The target is a DJ-1/PfpI family protein from Actinomycetes, possibly a single domain of it: MNLRRRQAMEGDWEHAEVFDVDVPVADANADDYDMLVLPGGTLNADSLRLDADASKLVEAFFAADKPVAAICHAPWILAQTGLAKGRKLTSYESIKVDMQNAGAAWEDSELVVDGNLITSRNPGDLEVFNAALIEALSK

The starting binder is a nanobody (VHH) of 117 residues: EVQLVESGGGLVQPGGSLRLSCVGSGRLSDYYYMGWYRQAPGQEPEFLARIIDTGFEYYADSVKGRFTISRDLAKSTVYLQMDYLKPEDTAVYYCNARLFGSREDAWGQGTQVTVSS

Numbering runs sequentially along each chain, without an antibody scheme. Every structure and binding outcome here is computed, not measured.

The site combines helical target residues, including Asp31, Glu59, Phe62, Ala63 and Ala64, with loop residues such as Asp65 and the stretch from Gly82 to Arg87. The binder's CDR2 covers the helical part. Its Ile52, Phe56 and Tyr58 gather around target Ala63, while Arg50 hydrogen-bonds to that alanine's backbone, Thr54 to target Glu59 and Tyr58 to target Asp31. In CDR1, Tyr32 hydrogen-bonds to target Arg87 and the backbone of target Phe62. In CDR3, Arg98 forms a salt bridge with target Asp65, and Phe100 lies against target Lys85 and Gly86. Each step makes one or more swaps in the running best, which at first is this starting design.

Step 1. Would R50H+F100Y be preferred over the running best for engaging the target?

Prediction: No, the running best is expected to bind far better. Binder Arg50 reaches the backbone of target Ala63, and Phe100 rests on the target loop at Lys85 and Gly86. Histidine is shorter than arginine and usually uncharged, while tyrosine adds a polar hydroxyl to the ring. The variant cannot be placed reliably on the target, and this step alone cannot divide the blame. Neither swap is kept.

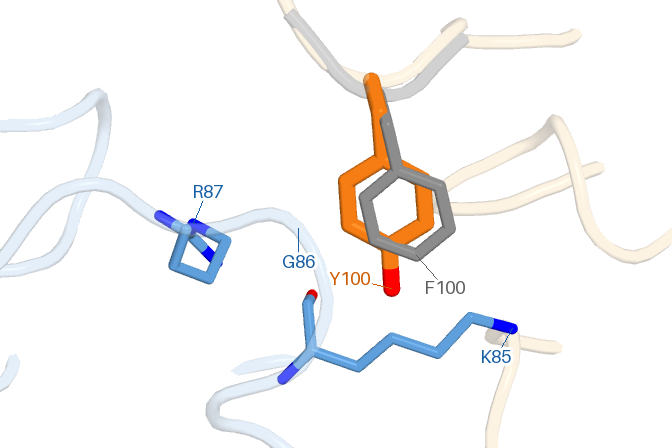
F100Y, overlaid on the earlier pose near target Lys85, Gly86 and Arg87, with the old side chain gray, the new one orange and target residues blue. In every panel, a dashed line is a polar contact in that particular model; the text counts only contacts that most of the models share.

Step 2. What binding outcome is expected of F100Y alone?

Prediction: Binding is likely impaired. Again there is no dependable pose, so the new contacts are unknown. Binder Phe100 lies against target Lys85 and Gly86, where an added hydroxyl may lack room or a partner. The loss is smaller than in step 1, which suggests that R50H adds harm of its own. Phe100 stays.

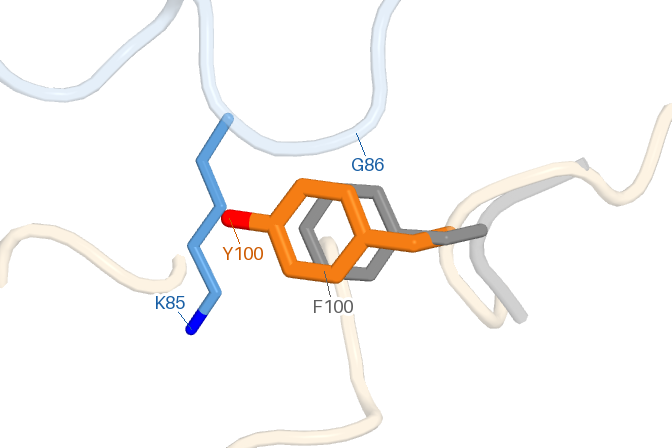
F100Y beside target Lys85 and Gly86.

Step 3. What does Y32Q+Y33F do to binding?

Prediction: It greatly enhances binding. Binder Tyr32 gives up its hydrogen bonds to target Phe62 and Arg87, and Gln32 only grazes target Arg87 and Asn116. Binder Tyr33 has no steady contact, whereas Phe33 brushes target Asp65. The gains appear in CDR2, where Arg50 now packs against target Ala63 and Ile52 against target Phe62. Trimming the two CDR1 side chains may let CDR2 settle more closely, though neither swap can be credited alone. This variant becomes the running best.

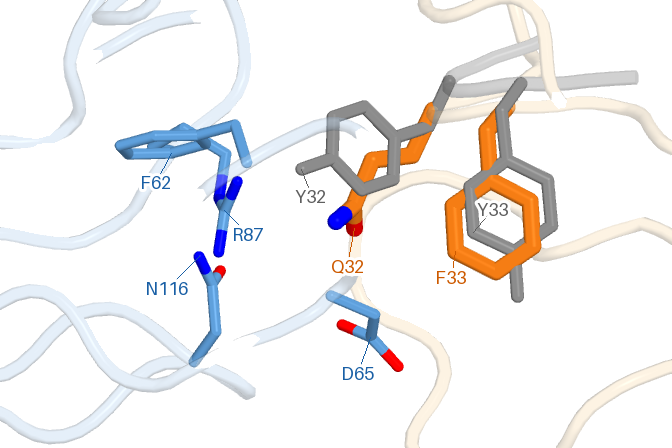
Y32Q+Y33F with target Phe62, Asp65, Arg87 and Asn116.

Step 4. Does Y58H make the association with the target less stable?

Prediction: No, stability is about the same. Binder His58 still covers target Ala63 and Ala64, but it loses the tyrosine's hydrogen bond and packing with target Asp31. Binder Arg50 also stops packing on Ala63. These contacts seem to matter little, and a smaller ring over the two alanines appears sufficient. With nothing gained, Tyr58 stays.

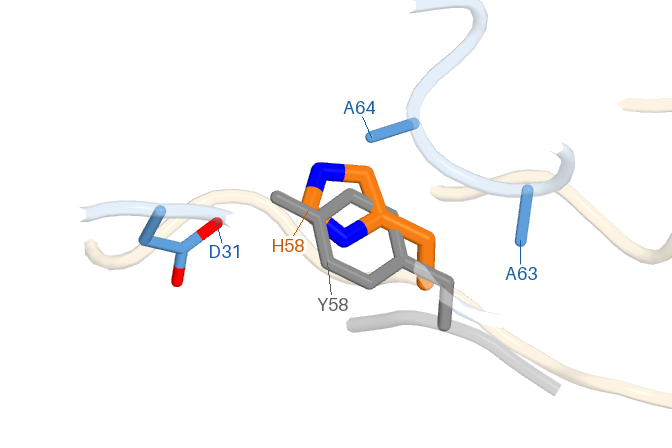
Y58H with target Asp31, Ala63 and Ala64.

Step 5. Is I52L+D53M tolerated without loss of affinity?

Prediction: No, modelled affinity is lost. Binder Leu52 keeps the isoleucine's contacts with target Phe62 and Ala63 and adds Glu59. Binder Met53 packs against target Lys85, where Asp53 only skims Gly82 and Lys85. The added contacts do not explain the decline. Leucine's different branching may fit less well, or methionine may be too greasy for this spot. Both swaps are dropped.

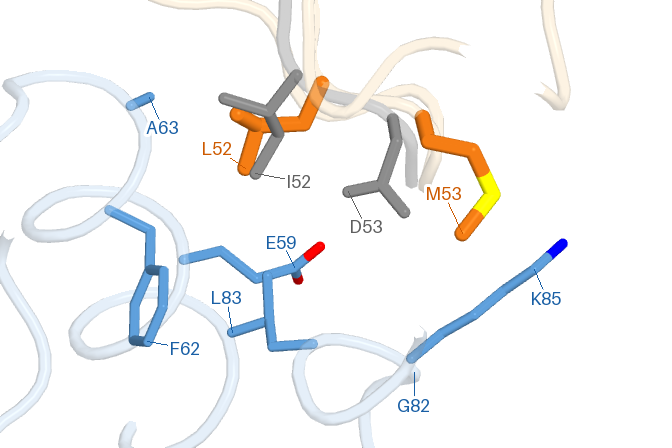
I52L+D53M near target Glu59, Phe62, Ala63, Gly82 and Lys85.

Step 6. Does F33L+I52A render the binder less effective at binding the target?

Prediction: Yes, far less effective. The model finds no convincing placement for this variant. Alanine removes most of the side chain that binder Ile52 sets against target Phe62 and Ala63, and leucine replaces the Phe33 ring near target Asp65. Lost hydrophobic bulk is a plausible cause at either position. The running best is unchanged.

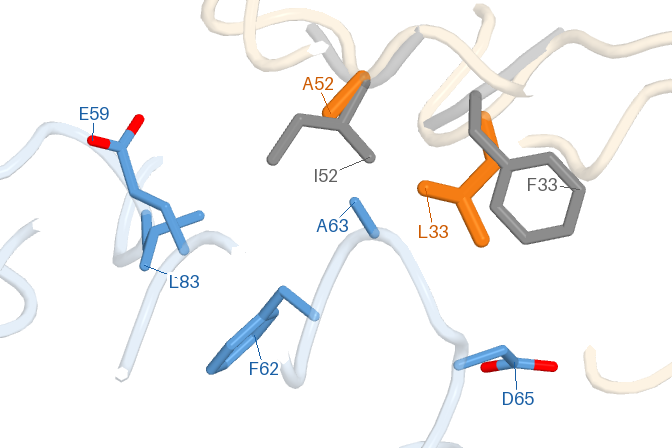
F33L+I52A, overlaid on the earlier pose near target Phe62, Ala63 and Asp65.

Step 7. Would I52V be preferred over the running best?

Prediction: No, the running best is computed to bind far better. Binder Val52 still touches target Ala63 but no longer reaches Phe62. Valine keeps isoleucine's branch near the backbone and lacks just one carbon, so that extra reach appears to be important. The contact lost is also one of those that arrived in step 3. Ile52 stays.

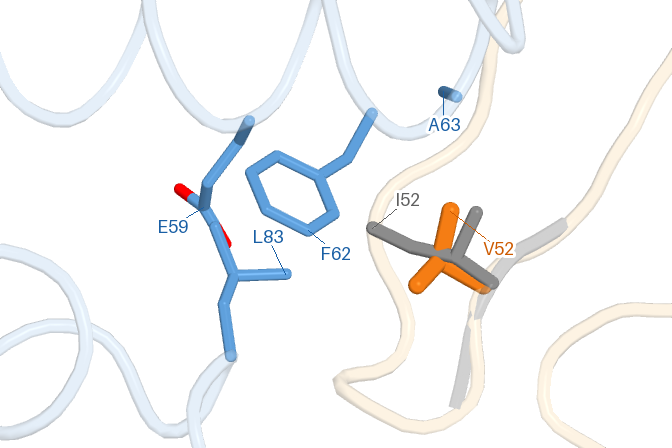
I52V with target Glu59, Phe62, Ala63 and Leu83.

Step 8. How is F33V expected to bind relative to the running best?

Prediction: Binding is likely to be severely impaired. Binder Val33 loses the faint contact that Phe33 makes with target Asp65, but the larger changes lie elsewhere. Binder Ile52 comes away from target Phe62, and Phe100 from target Gly86 and Arg87. The ring at 33 therefore seems to brace CDR2 and CDR3, showing how a residue can matter while hardly meeting the target. Phe33 is retained.

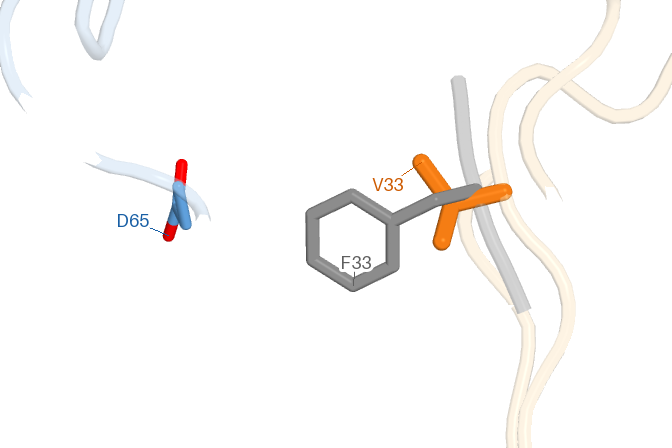
F33V beside target Asp65.

Step 9. What effect does I52W have on binding?

Prediction: It impairs binding sharply. Binder Ile52 fits against target Phe62 and Ala63, whereas the tryptophan variant has no trustworthy pose. The broad indole is probably too large for the space. Taken with the valine result, this suggests a narrow window of size at position 52. The swap is discarded.

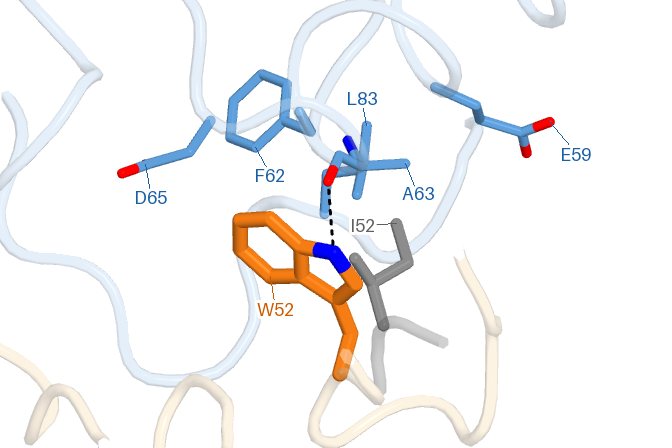
I52W near target Glu59, Phe62, Ala63, Asp65 and Leu83.

Step 10. Does S29E+D53G make the complex less stable?

Prediction: No, its stability is about the same. In CDR1, Ser29 has no steady contact, and Glu29 comes only into marginal touch with target Lys85, with no salt bridge despite the opposite charges. Binder Gly53 loses the aspartate's light contacts with target Gly82 and Lys85. Neither change seems important, although a small gain could be masking a small loss. Neither is carried forward.

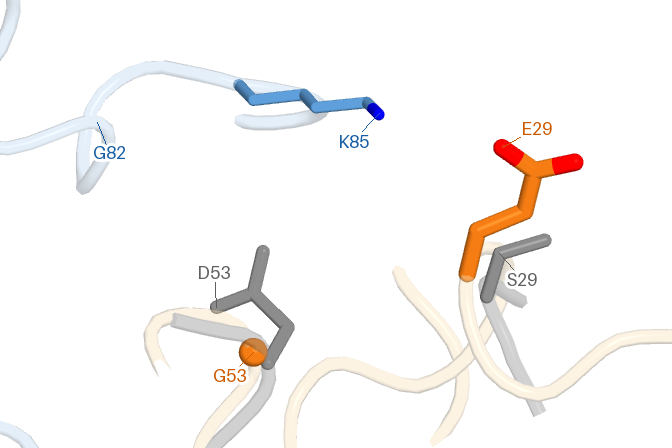
S29E+D53G with target Gly82 and Lys85.

Step 11. Is S29G+R98I tolerated without loss of affinity?

Prediction: No, much of the computed affinity is lost. No bound arrangement is well supported. Isoleucine cannot replace the salt bridge from binder Arg98 to target Asp65, and might leave that carboxylate covered without a partner. This is the likelier cause, since binder Ser29 makes no lasting contact, but glycine could also loosen CDR1. Both swaps are set aside.

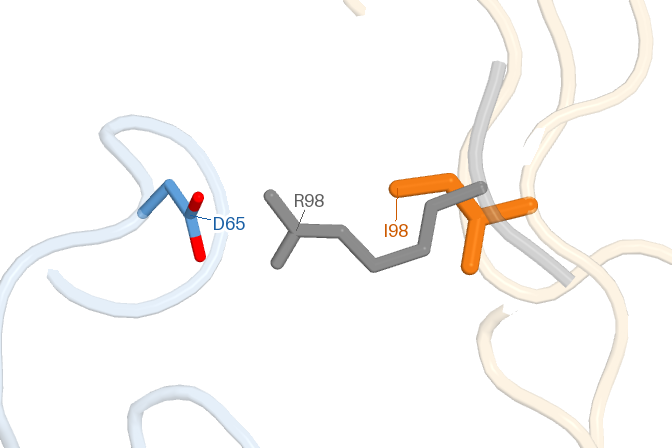
R98I beside target Asp65.

Step 12. Does R50M make the binder less effective against the target?

Prediction: Yes, much less effective. Binder Arg50 both packs against target Ala63 and hydrogen-bonds to its backbone, and with methionine the pose becomes uncertain. Methionine offers a long, flexible chain but has neither the charge nor the hydrogen-bond donors. Arginine's polar tip thus appears to be needed, consistent with the histidine variant in step 1. Arg50 stays.

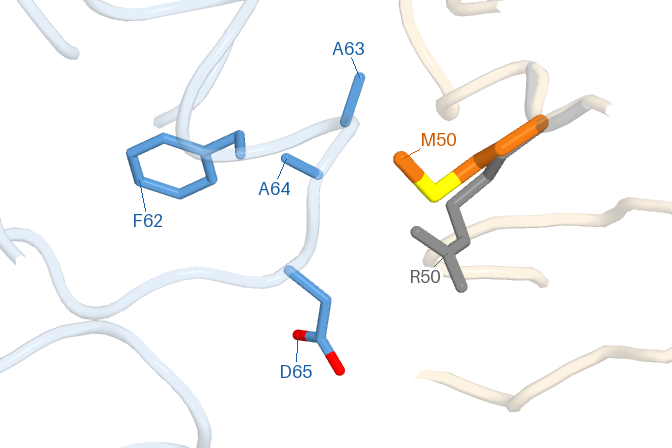
R50M, overlaid on the earlier pose near target Phe62, Ala63, Ala64 and Asp65.

Step 13. Would R98N+F100L be favored over the running best?

Prediction: No, the running best is expected to bind much better. The variant has no reliable position on the target. Binder Asn98 is too short and lacks the charge to reproduce the salt bridge with target Asp65, while Leu100 lacks the flat ring that covers target Gly86 and Arg87. Both CDR3 contact points change together, so their shares of the loss are unknown. Neither swap is kept.

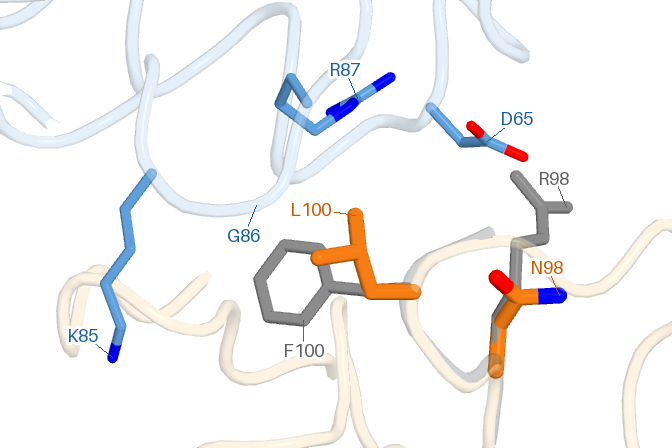
R98N+F100L, overlaid on the earlier pose near target Asp65, Lys85, Gly86 and Arg87.

Step 14. What is the expected binding outcome of D53Q?

Prediction: Binding is likely comparable to the running best. Binder Asp53 skims target Gly82 and Lys85, and Gln53 skims only Lys85. The longer, neutral side chain forms no hydrogen bond with the target. As with glycine in step 10, giving up the negative charge seems neither to cost nor to gain much. The running best stands.

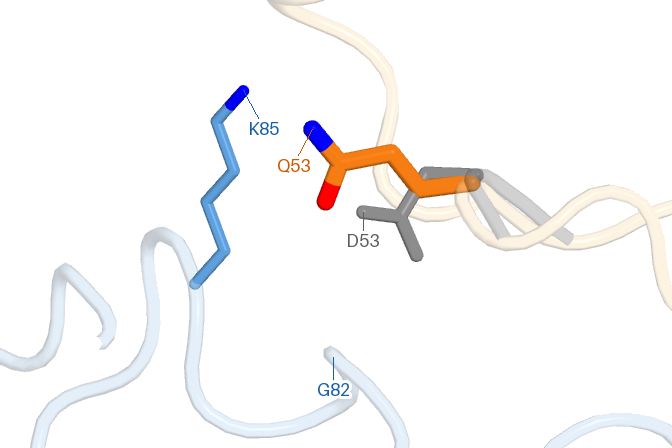
D53Q with target Gly82 and Lys85.

Step 15. What does D53N do to binding?

Prediction: It enhances binding. Binder Asn53 turns the aspartate's glancing contact into a hydrogen bond with the backbone of target Gly82. Asparagine is nearly the same shape as aspartate, but its amide can donate a hydrogen bond to a backbone carbonyl. Glutamine has the same group and brings no gain, so the benefit probably depends on holding the donor at the right distance. D53N joins Y32Q+Y33F in the running best.

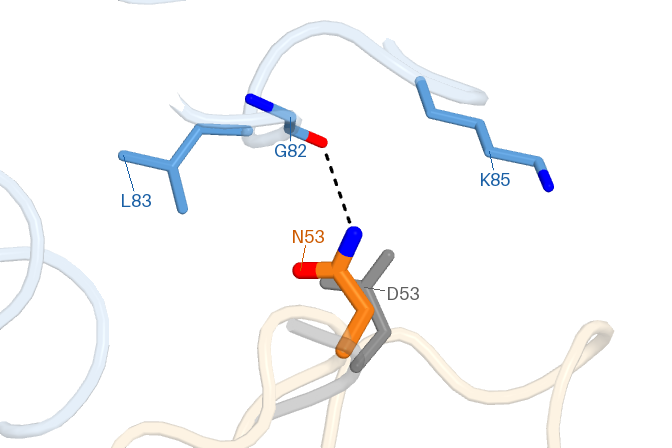
D53N with target Gly82, Leu83 and Lys85.

Step 16. Does T54R+F100T make the association less stable?

Prediction: Yes, the modelled association becomes far less stable. Binder Thr54 hydrogen-bonds to target Glu59 and nestles against Gly82 and Leu83, while Phe100 spans target Lys85 to Arg87. Arginine could in principle pair with Glu59, but may be too bulky here, and threonine at 100 gives up the aromatic surface. With no credible pose, either or both could be responsible. The swaps are not adopted.

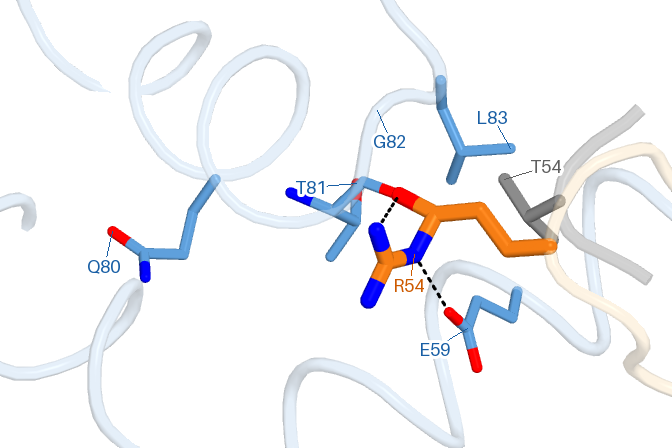
T54R near target Glu59, Thr81, Gly82 and Leu83.

Step 17. Is F33Y+I52V tolerated without loss of affinity?

Prediction: No, predicted affinity falls steeply. The variant cannot be positioned with confidence. Binder Tyr33 restores a hydroxyl to the ring near target Asp65, and Val52 shortens a side chain that now touches target Glu59, Phe62 and Ala63. Since I52V alone causes a large loss in step 7, it may account for this one, and the tyrosine's own effect remains unclear. Neither swap is kept.

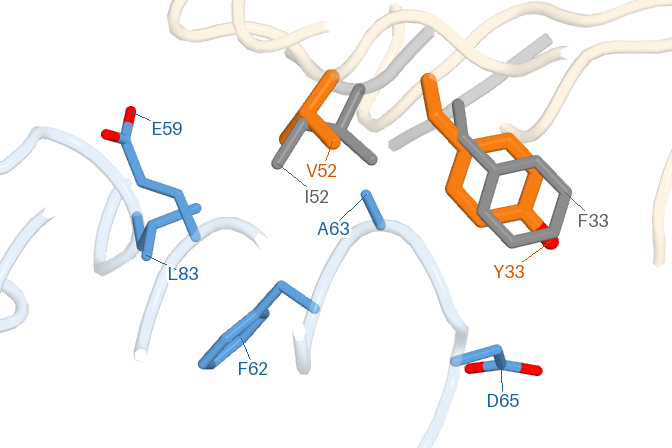
F33Y+I52V near target Glu59, Phe62, Ala63, Asp65 and Leu83.

The best design overall comes from step 15 and carries Y32Q+Y33F+D53N. It is predicted to bind far better than the starting design, with moderate confidence in the modelled interface. Its sequence is: EVQLVESGGGLVQPGGSLRLSCVGSGRLSDYQFMGWYRQAPGQEPEFLARIINTGFEYYADSVKGRFTISRDLAKSTVYLQMDYLKPEDTAVYYCNARLFGSREDAWGQGTQVTVSS

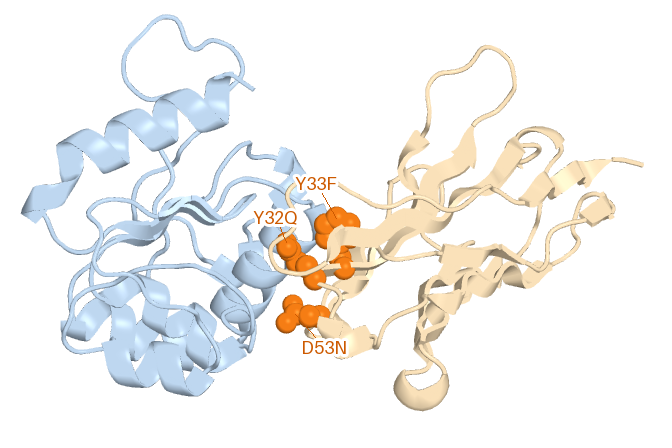
The final complex, with the target pale blue, the binder pale orange and the side chains that differ from the start as orange spheres.

Against this target, the predictions favor a closely fitted CDR2 over the helix bearing Glu59, Phe62 and Ala63. Binder position 52 does best with isoleucine, and position 50 with an arginine that reaches the Ala63 backbone. Position 53 accepts several side chains but gains from asparagine, a short donor for the target's Gly82 backbone. Position 58 takes either a tyrosine or a histidine ring over target Ala63 and Ala64. Binder Thr54 and Phe56 complete this surface and framework Lys64 pairs with target Asp31, though none of the three is tested alone.

In CDR1, the predictions favor Gln32 together with Phe33, whose ring seems to support the neighboring loops. In CDR3, they favor an unmodified phenylalanine ring at 100 over the target's Lys85 to Arg87 loop, and Arg98 opposite target Asp65, although that arginine is only ever changed alongside another residue. They argue against shrinking or enlarging Ile52, losing the ring at 33, adding a hydroxyl at 100 or removing either arginine's polar tip.